# A nanobody against 2''-aminoglycoside nucleotidyltransferase: design review

The target was the 2''-aminoglycoside nucleotidyltransferase of Klebsiella pneumoniae, an enzyme that inactivates antibiotics such as gentamicin. The site combined acidic loops and strands with a helical surface rich in tyrosines.

Target sequence: MDTTQVTLIHKILAAADERNLPLWIGGGWAIDARLGRVTRKHDDIDLTFPGERRGELEAIVEMLGGRVMEELDYGFLAEIGDELLDCEPAWWADEAYEIAEAPQGSCPEAAEGVIAGRPVRCNSWEAIIWDYFYYADEVPPVDWPTKHIESYRLACTSLGAEKVEVLRAAFRSRYAA

Starting nanobody (VHH): QLQLVESGGGLVQAGGSMRLSCAASGTIIGHVVGWHRQAPGKQRELVARIYAVGTRYDDSVKGRFTISRDNTKNTVYLQMNSLKVEDTAVYYCAAEFKRLSRSDPPIEYWGQGTQVTVSS

A model of the two together, with the target as the first chain:
């Protein structure tokens, strides 16, 4: 278990809780959170944050001794110690925060994952898998790094084959030329 | 294999206006699209970029150039006003795909470029 990243995640989430700032764990950590176990080493920590409250997340990063390293086209990259935070905004869409272009329900209000015994909010299986559908269109699966092959398999197994096929059909329909 | 095709370049007199188009062969929602230019003997430089929630311009074009997007046509535009001789360059459209992990190599697409020539 990578205790450095787990400790940092818990510190970030504790600081966010004090501000009543919802944050969602994304990417590989979201898969692990939803499974309730660490499945591999992670290169970075993906976070989803309310887009209009970006300054509050930046303040948490600075409070923990970090800094914003780079403006990304969708959000920003921050560093705390040697750890990278890949931060993406979600925007309020009627009744919930949603990541742009993700399936509805991308940012569930309830803490649906667990990291080292702590309940955490995390992006939905559908939102996680949707990113892999984009990736498959850009990089043939035969060329994927092992980590992406394994993480994709775990996510699809967890959501279930029938739901994955419904989701894939929705993706194809939306992005058919 | 997203393909980008620029159009709209040509010859224009100083003080004039021109609109460049970048047509994508597929959806560019969720991609970041930018215009770059390369003048003779100079390095390619960023001119303007459009994101989901904003735009950014090089200081030399602020107030004169406007980048915009029509997602229904998968097209990004560069409106160039008050053109100067120093705006003469080949203009390139570029799109960047969002990476799954920061350790993944970037995936970028570039057009072939369109010539803009501003005469005095």

All structures and changes in binding described here were computed, not measured. Residues are numbered sequentially along each chain, without an antibody numbering scheme.

CDR3 supplied most of the starting interface. Its Phe97 and Leu100 lay against the target's helices, while Lys98 and Arg102 formed salt bridges with target Glu88 and Asp86. Binder Val32, Arg49 and Tyr51 gathered around the target's loop residue Asp73. Each mutant was made from the running best and compared with it.

## The flanks of CDR3 and neighbouring CDR2

V53F, in CDR2, came out level with the starting design in the prediction. Valine had made no stable contact, whereas phenylalanine lay against target Tyr74, Pro89 and Trp91. Covering this ring-rich patch brought no net benefit, and the mutation was not kept.

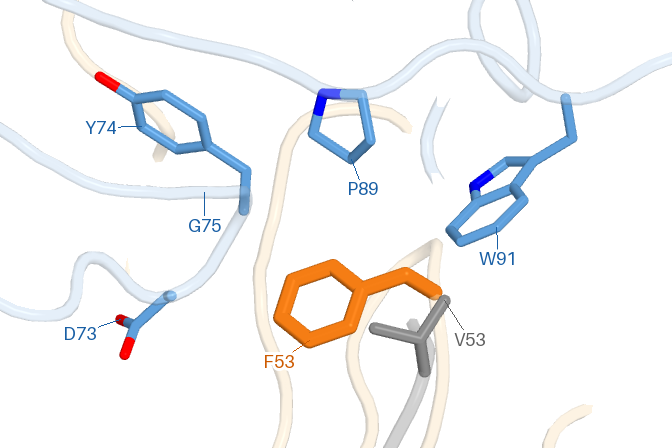
V53F beside target Tyr74, Pro89 and Trp91, with the old side chain in gray, the new one in orange and target residues in blue. The close-ups each come from a single predicted structure, whose polar contacts are dashed; only those that persist from model to model count as bonds in the text.

The CDR3 pair K98Y and S101R also finished about even. Tyr98 gave up the salt bridge to target Glu88 and packed against Leu72, Tyr74 and Leu77. Position 101 exchanged a hydrogen bond to target Lys147 for a salt bridge to Glu101 and contact with Tyr134 and Tyr175. The nanobody adopted a different pose, so these were more than local exchanges.

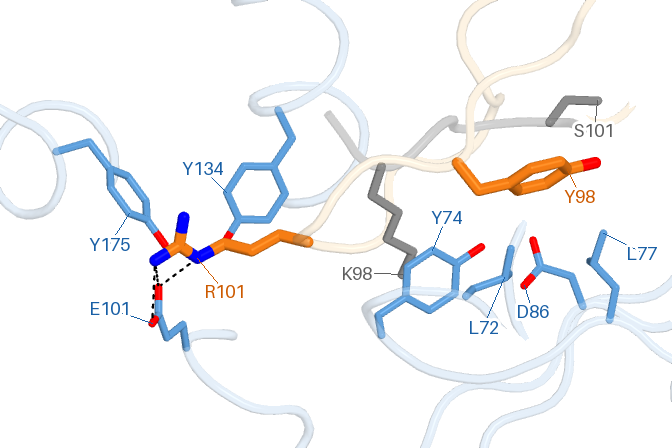
K98Y and S101R with target Leu72, Tyr74, Leu77, Glu101, Tyr134 and Tyr175.

Y109K, late in CDR3, left the prediction essentially unchanged. Tyrosine had packed against target Glu138 and hydrogen-bonded to it, but lysine only grazed it despite the complementary charge. New contacts from binder Gln1 to target Asp137, and from binder Thr27 to target Tyr134 and Phe171, may have compensated.

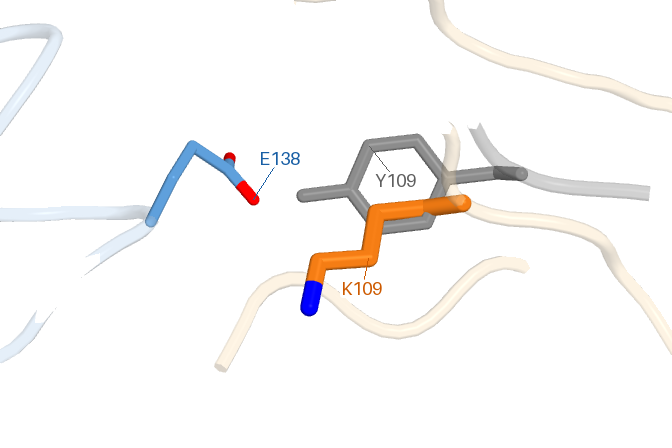
Y109K next to target Glu138.

With F97L and K98R in CDR3, the mutant came out neither ahead nor behind. Phe97 had covered target Tyr134, Tyr135 and Glu138, of which leucine reached only Glu138. Arg98 lost the packing against target Tyr74 but preserved the salt bridge to Glu88, as either basic side chain could.

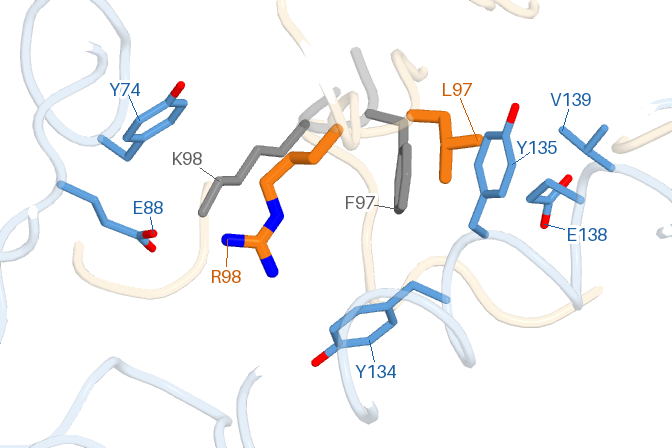
F97L and K98R among target Tyr74, Glu88, Tyr134, Tyr135 and Glu138.

F97W with S101I came out far behind in the prediction. The pair enlarged the ring facing target Tyr134 and Tyr135 and removed the hydroxyl that had bonded to Lys147. Crowding or the lost bond could have been responsible, but the mutant could not be placed reliably enough to tell.

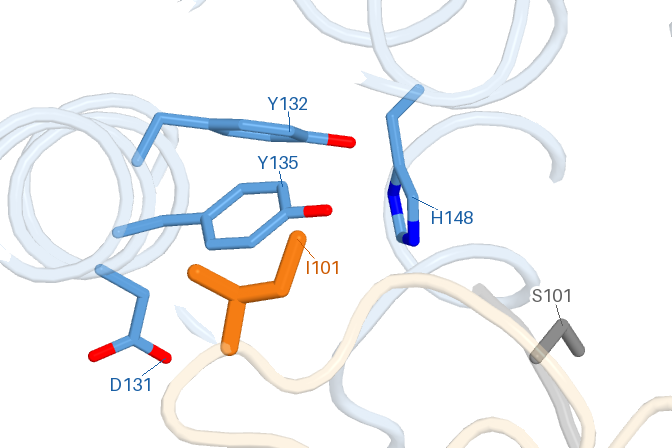
S101I near target Asp131, Tyr132, Tyr135 and His148, with the old binder laid onto the new pose.

## The CDR3 tip and CDR1

S103Y, at the tip of CDR3, fell behind the running best. Serine had hydrogen-bonded to both Asp43 and Lys147 of the target. No dependable pose emerged for tyrosine, whose ring was plausibly too bulky to put a hydroxyl in the same place.

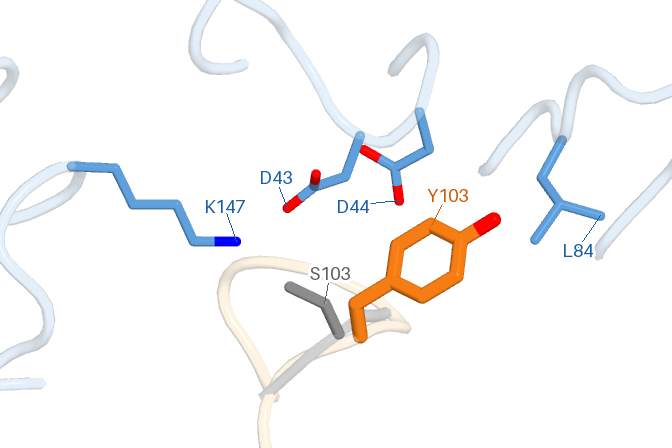
S103Y with target Asp43, Asp44, Leu84 and Lys147.

Combining I29N in CDR1 with S103K also put the mutant behind, with its placement uncertain. Binder Ile29 had had no stable contact to lose. Lysine at 103 might have suited target Asp43, but it was long and shared the charge of Lys147. The effects of the two mutations could not be separated.

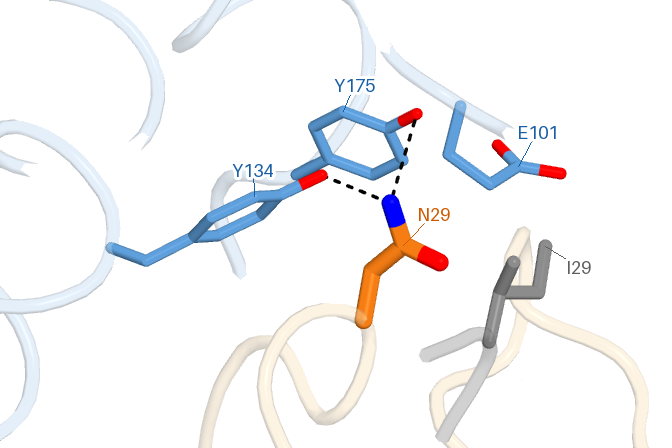
I29N near target Glu101, Tyr134 and Tyr175.

T27K in CDR1 and Y109N in CDR3 together came out level. Where threonine had only brushed target Tyr175, Lys27 packed against it and bonded to the backbone of Ala176. Asn109 retained the hydrogen bond to target Glu138 without the packing. Elsewhere, binder Arg56 gained a salt bridge to target Glu71, while binder Arg102 lost its own to Asp86. The starting design remained the running best.

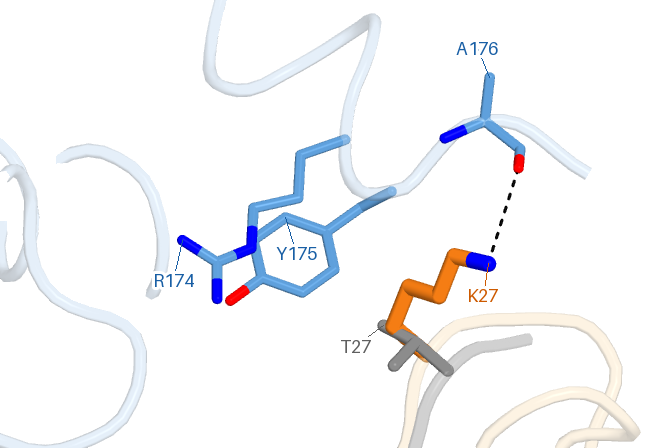
T27K beside target Arg174, Tyr175 and Ala176.

The mutant carrying I29S and F97L came out far ahead in the prediction and became the running best. Unlike isoleucine, Ser29 settled against target Tyr134 and Tyr175 and hydrogen-bonded to both, a natural role for a small polar group between tyrosines. Leu97 preserved phenylalanine's contacts with target Tyr134, Tyr135 and Glu138. Binder Thr27 and Tyr51 gained packing against target Tyr134 and Tyr74 respectively, and framework Asn71 bonded to target Glu101. The new bonds suggested a role for Ser29, but neither mutation was tested alone.

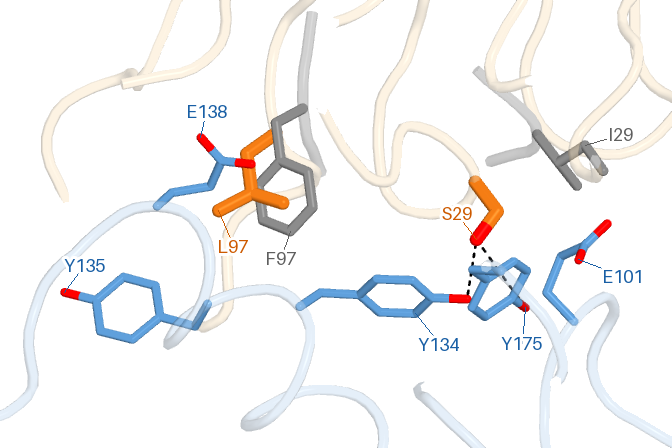
I29S and F97L with target Glu101, Tyr134, Tyr135, Glu138 and Tyr175.

## The acidic patch and the helices beside it

R102Y with D104T, both in CDR3, dropped far behind the new running best. Arg102 had formed a salt bridge with target Asp86 and a hydrogen bond with Tyr74, while binder Asp104 had paired with target Lys147 and His148. The mutant had no reliable pose, perhaps because both complementary charges were gone.

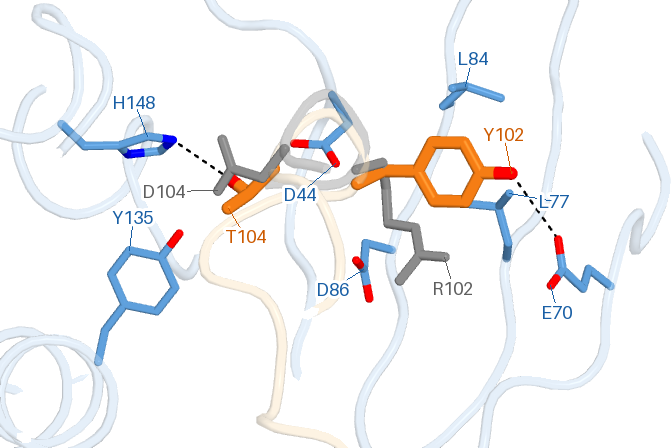
R102Y and D104T among target Asp44, Leu77, Asp86, Tyr135 and His148.

On its own, S103T came out far behind in the prediction. The nanobody took a different pose, with Thr103 against target Tyr135 and His148 and away from serine's partners, Asp43 and Lys147. Threonine retains a hydroxyl and adds only a methyl group, so local chemistry did not readily explain so large a change.

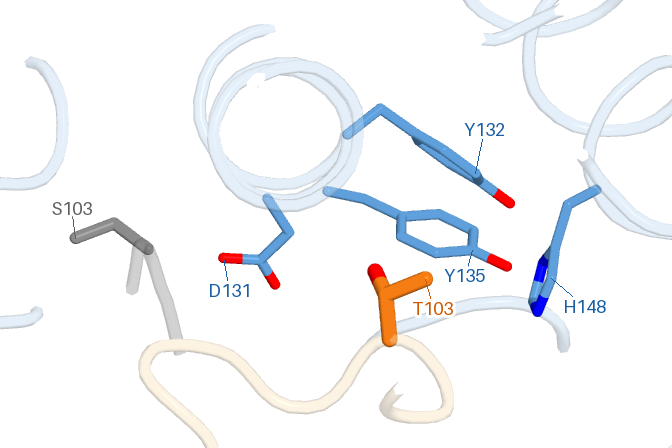
S103T near target Asp131, Tyr132, Tyr135 and His148, with the old binder superimposed on the new pose.

Pairing R102S with S103T likewise left the mutant far behind. This time Thr103 held both hydrogen bonds to target Asp43 and Lys147. Ser102 kept the backbone bond to target Asp44, added another hydrogen bond to it and still touched Leu77, but lost Asp86 and Tyr74. A short, neutral side chain probably could not replace arginine's reach and charge.

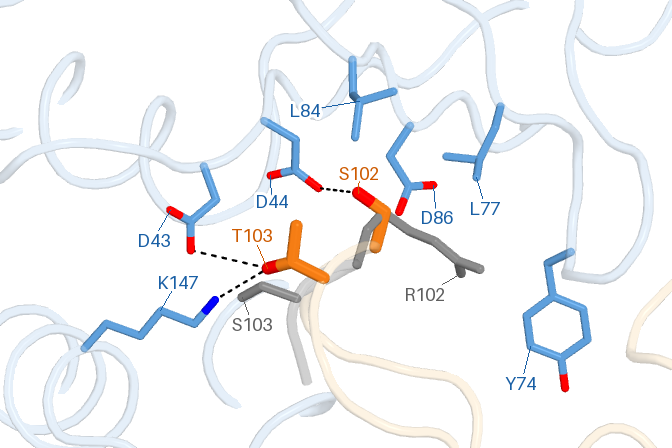
R102S and S103T with target Asp43, Asp44, Tyr74, Leu77, Asp86 and Lys147.

S29F in CDR1, together with R102S, trailed by a wide margin. Phe29 packed against target Glu101 and Tyr175 but had no hydroxyl to bond to Tyr134 and Tyr175. Ser102 again bonded to target Asp44 and left Asp86 unpaired. Both loops lost polar contacts, and either loss could have mattered.

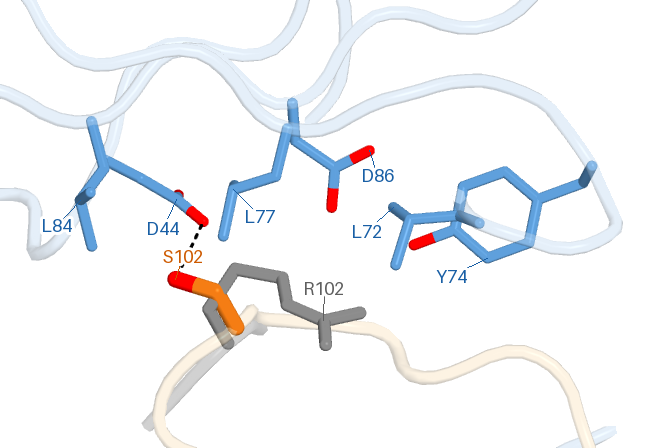
R102S among target Asp44, Tyr74, Leu77 and Asp86.

The prediction put Y51D in CDR2, combined with L97N in CDR3, far behind. Position 51 moved from target Tyr74 to Asp73, bringing like charges together. Asn97 hydrogen-bonded to target Glu138 but lost leucine's packing against Tyr134 and Tyr135, rings that probably preferred a nonpolar neighbour. The pose shifted, and binder Ser29 also lost its hold on Tyr134.

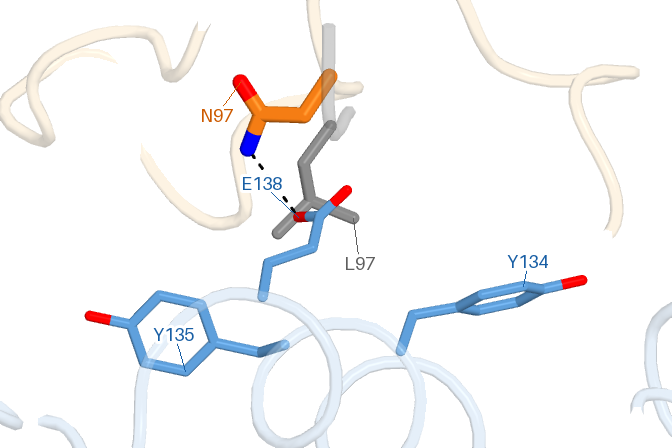
L97N beside target Tyr134, Tyr135 and Glu138.

R102K with D104E came out far behind as well. Both charges were conserved, yet no trustworthy pose emerged. The original contacts, binder Arg102 with target Asp86 and Tyr74 and binder Asp104 with target Lys147 and His148, may therefore have depended on shape at one or both positions. Lysine lacks arginine's broad hydrogen-bonding head, and glutamate is longer than aspartate.

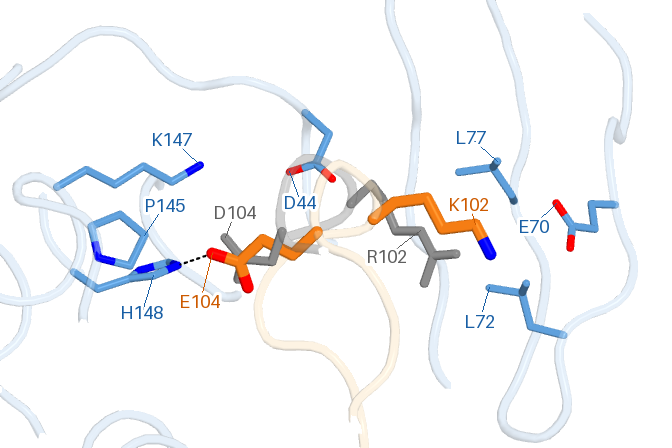
R102K and D104E with target Asp44, Glu70, Leu77, Lys147 and His148.

S29I plus R102S ended far behind the running best. Ile29 rested on target Glu101 and Arg174 in place of serine's two tyrosine partners, and Ser102 engaged only target Asp44. New contacts from binder Gly30 and Val32 to target Tyr74 apparently did not make up the difference.

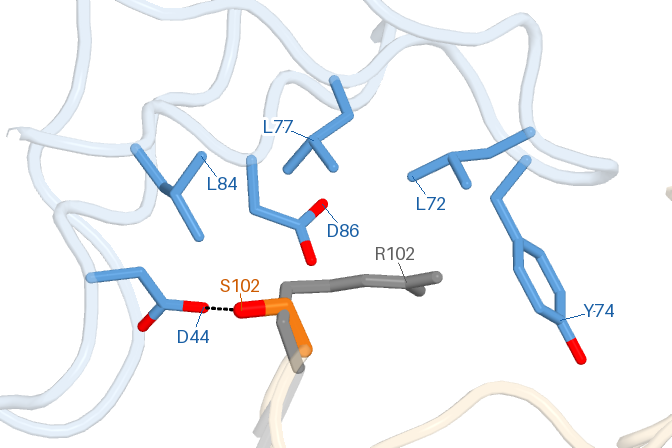
R102S near target Asp44, Leu72, Tyr74, Leu77 and Asp86.

## The edges of CDR1 and CDR2, with the CDR3 tip

G54T in CDR2, made with S103T, came out ahead in the prediction, and both were carried forward. Gly54 had had no stable contact, and threonine only skimmed target Asp73. Thr103 reproduced serine's bonds to target Asp43 and Lys147, while binder Arg102 lost packing against target Asp44 and Asp86. Since S103T alone had fallen far behind, G54T appeared to make the difference in this pair, although the contacts did not show how.

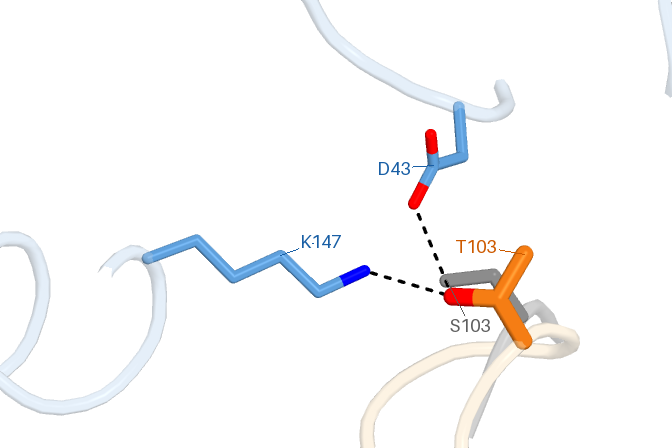
S103T with target Asp43 and Lys147.

V33M in CDR1 with R102P in CDR3 came out behind this running best. Neither residue at 33 made steady contact with the target. Arg102 had shown steady packing only against target Leu77 in the running best, and proline added Asp44, Leu84 and Asp86. However, binder Thr103 lost target Asp43, and binder Asn71 lost its bond to target Glu101. Proline carries no charge and restricts the backbone, which may have disturbed the tip.

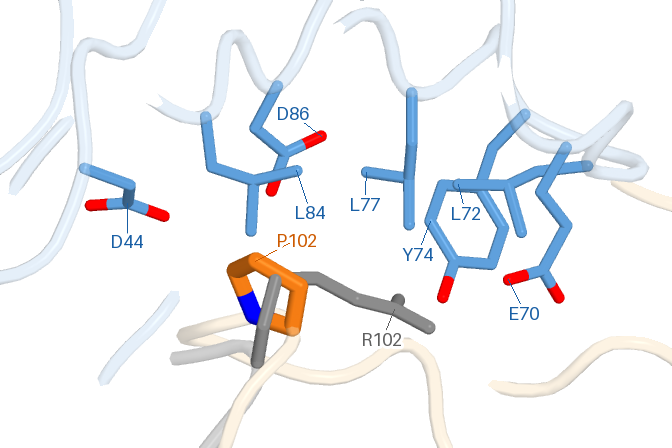
R102P among target Asp44, Leu77, Leu84 and Asp86.

V33M alone came out ahead in the prediction and was kept. Like valine, methionine had no stable target contact, so the interface did not explain the gain; an effect on the nanobody's own packing was one possibility. The result pointed to R102P as the harmful half of the previous pair.

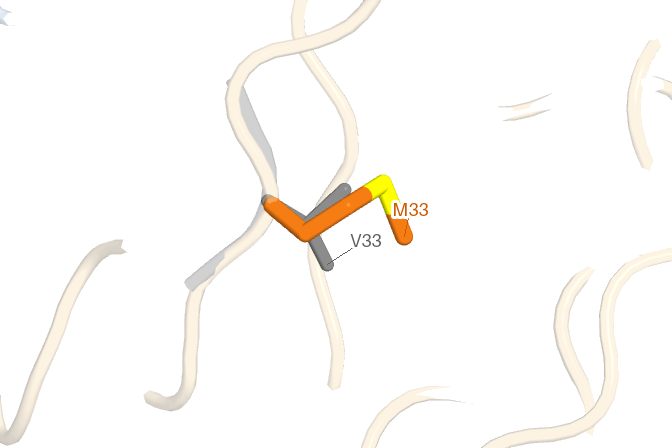
V33M, with no target residue close enough to be drawn.

## The interface as a whole

The best design overall carried I29S, V33M, G54T, F97L and S103T. It came out far ahead of the start in the prediction, with a confidently modelled interface.

Final sequence: QLQLVESGGGLVQAGGSMRLSCAASGTISGHVMGWHRQAPGKQRELVARIYAVTTRYDDSVKGRFTISRDNTKNTVYLQMNSLKVEDTAVYYCAAELKRLSRTDPPIEYWGQGTQVTVSS

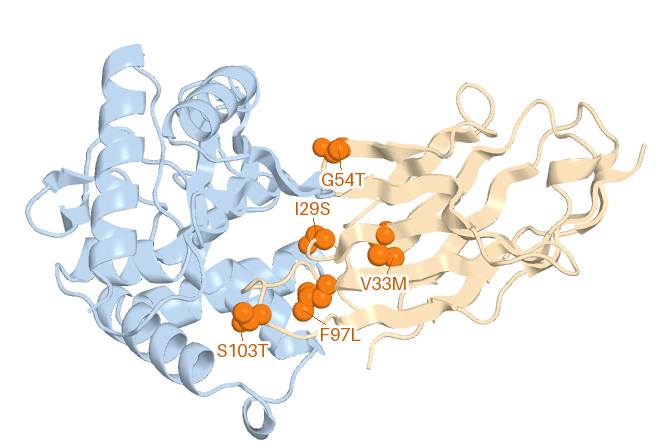
The whole final complex, with the target in pale blue, the binder in pale orange and the side chains that differ from the start as orange spheres.

The predictions favored a polar, closely fitted CDR3 tip: arginine at 102 for target Asp86 and Tyr74, a small hydroxyl side chain at 103 for Asp43 and Lys147, and aspartate at 104 for His148. Every mutant that replaced binder Arg102 or Asp104 fell behind, although each carried two mutations. Threonine at 103 was favored only once Thr54 accompanied it.

Against the target's helical tyrosines, they favored serine at binder position 29 together with a medium-sized nonpolar residue at 97. Binder Leu100, against target Tyr132 and Tyr135, and binder Arg49, paired with target Asp73, also belonged to the interface but were never varied. Methionine was preferred at 33 without a steady target contact, while positions 27, 53, 98 and 109 accepted substitutions without net benefit.

The changes to avoid, judging mostly from paired mutations, were replacing Arg102 or Asp104 even with the same charge, placing a long or bulky residue at 103, putting a hydrophobic one at 29, and turning the packing residues at 51 and 97 into small polar ones. Added contacts alone were a poor guide to predicted binding.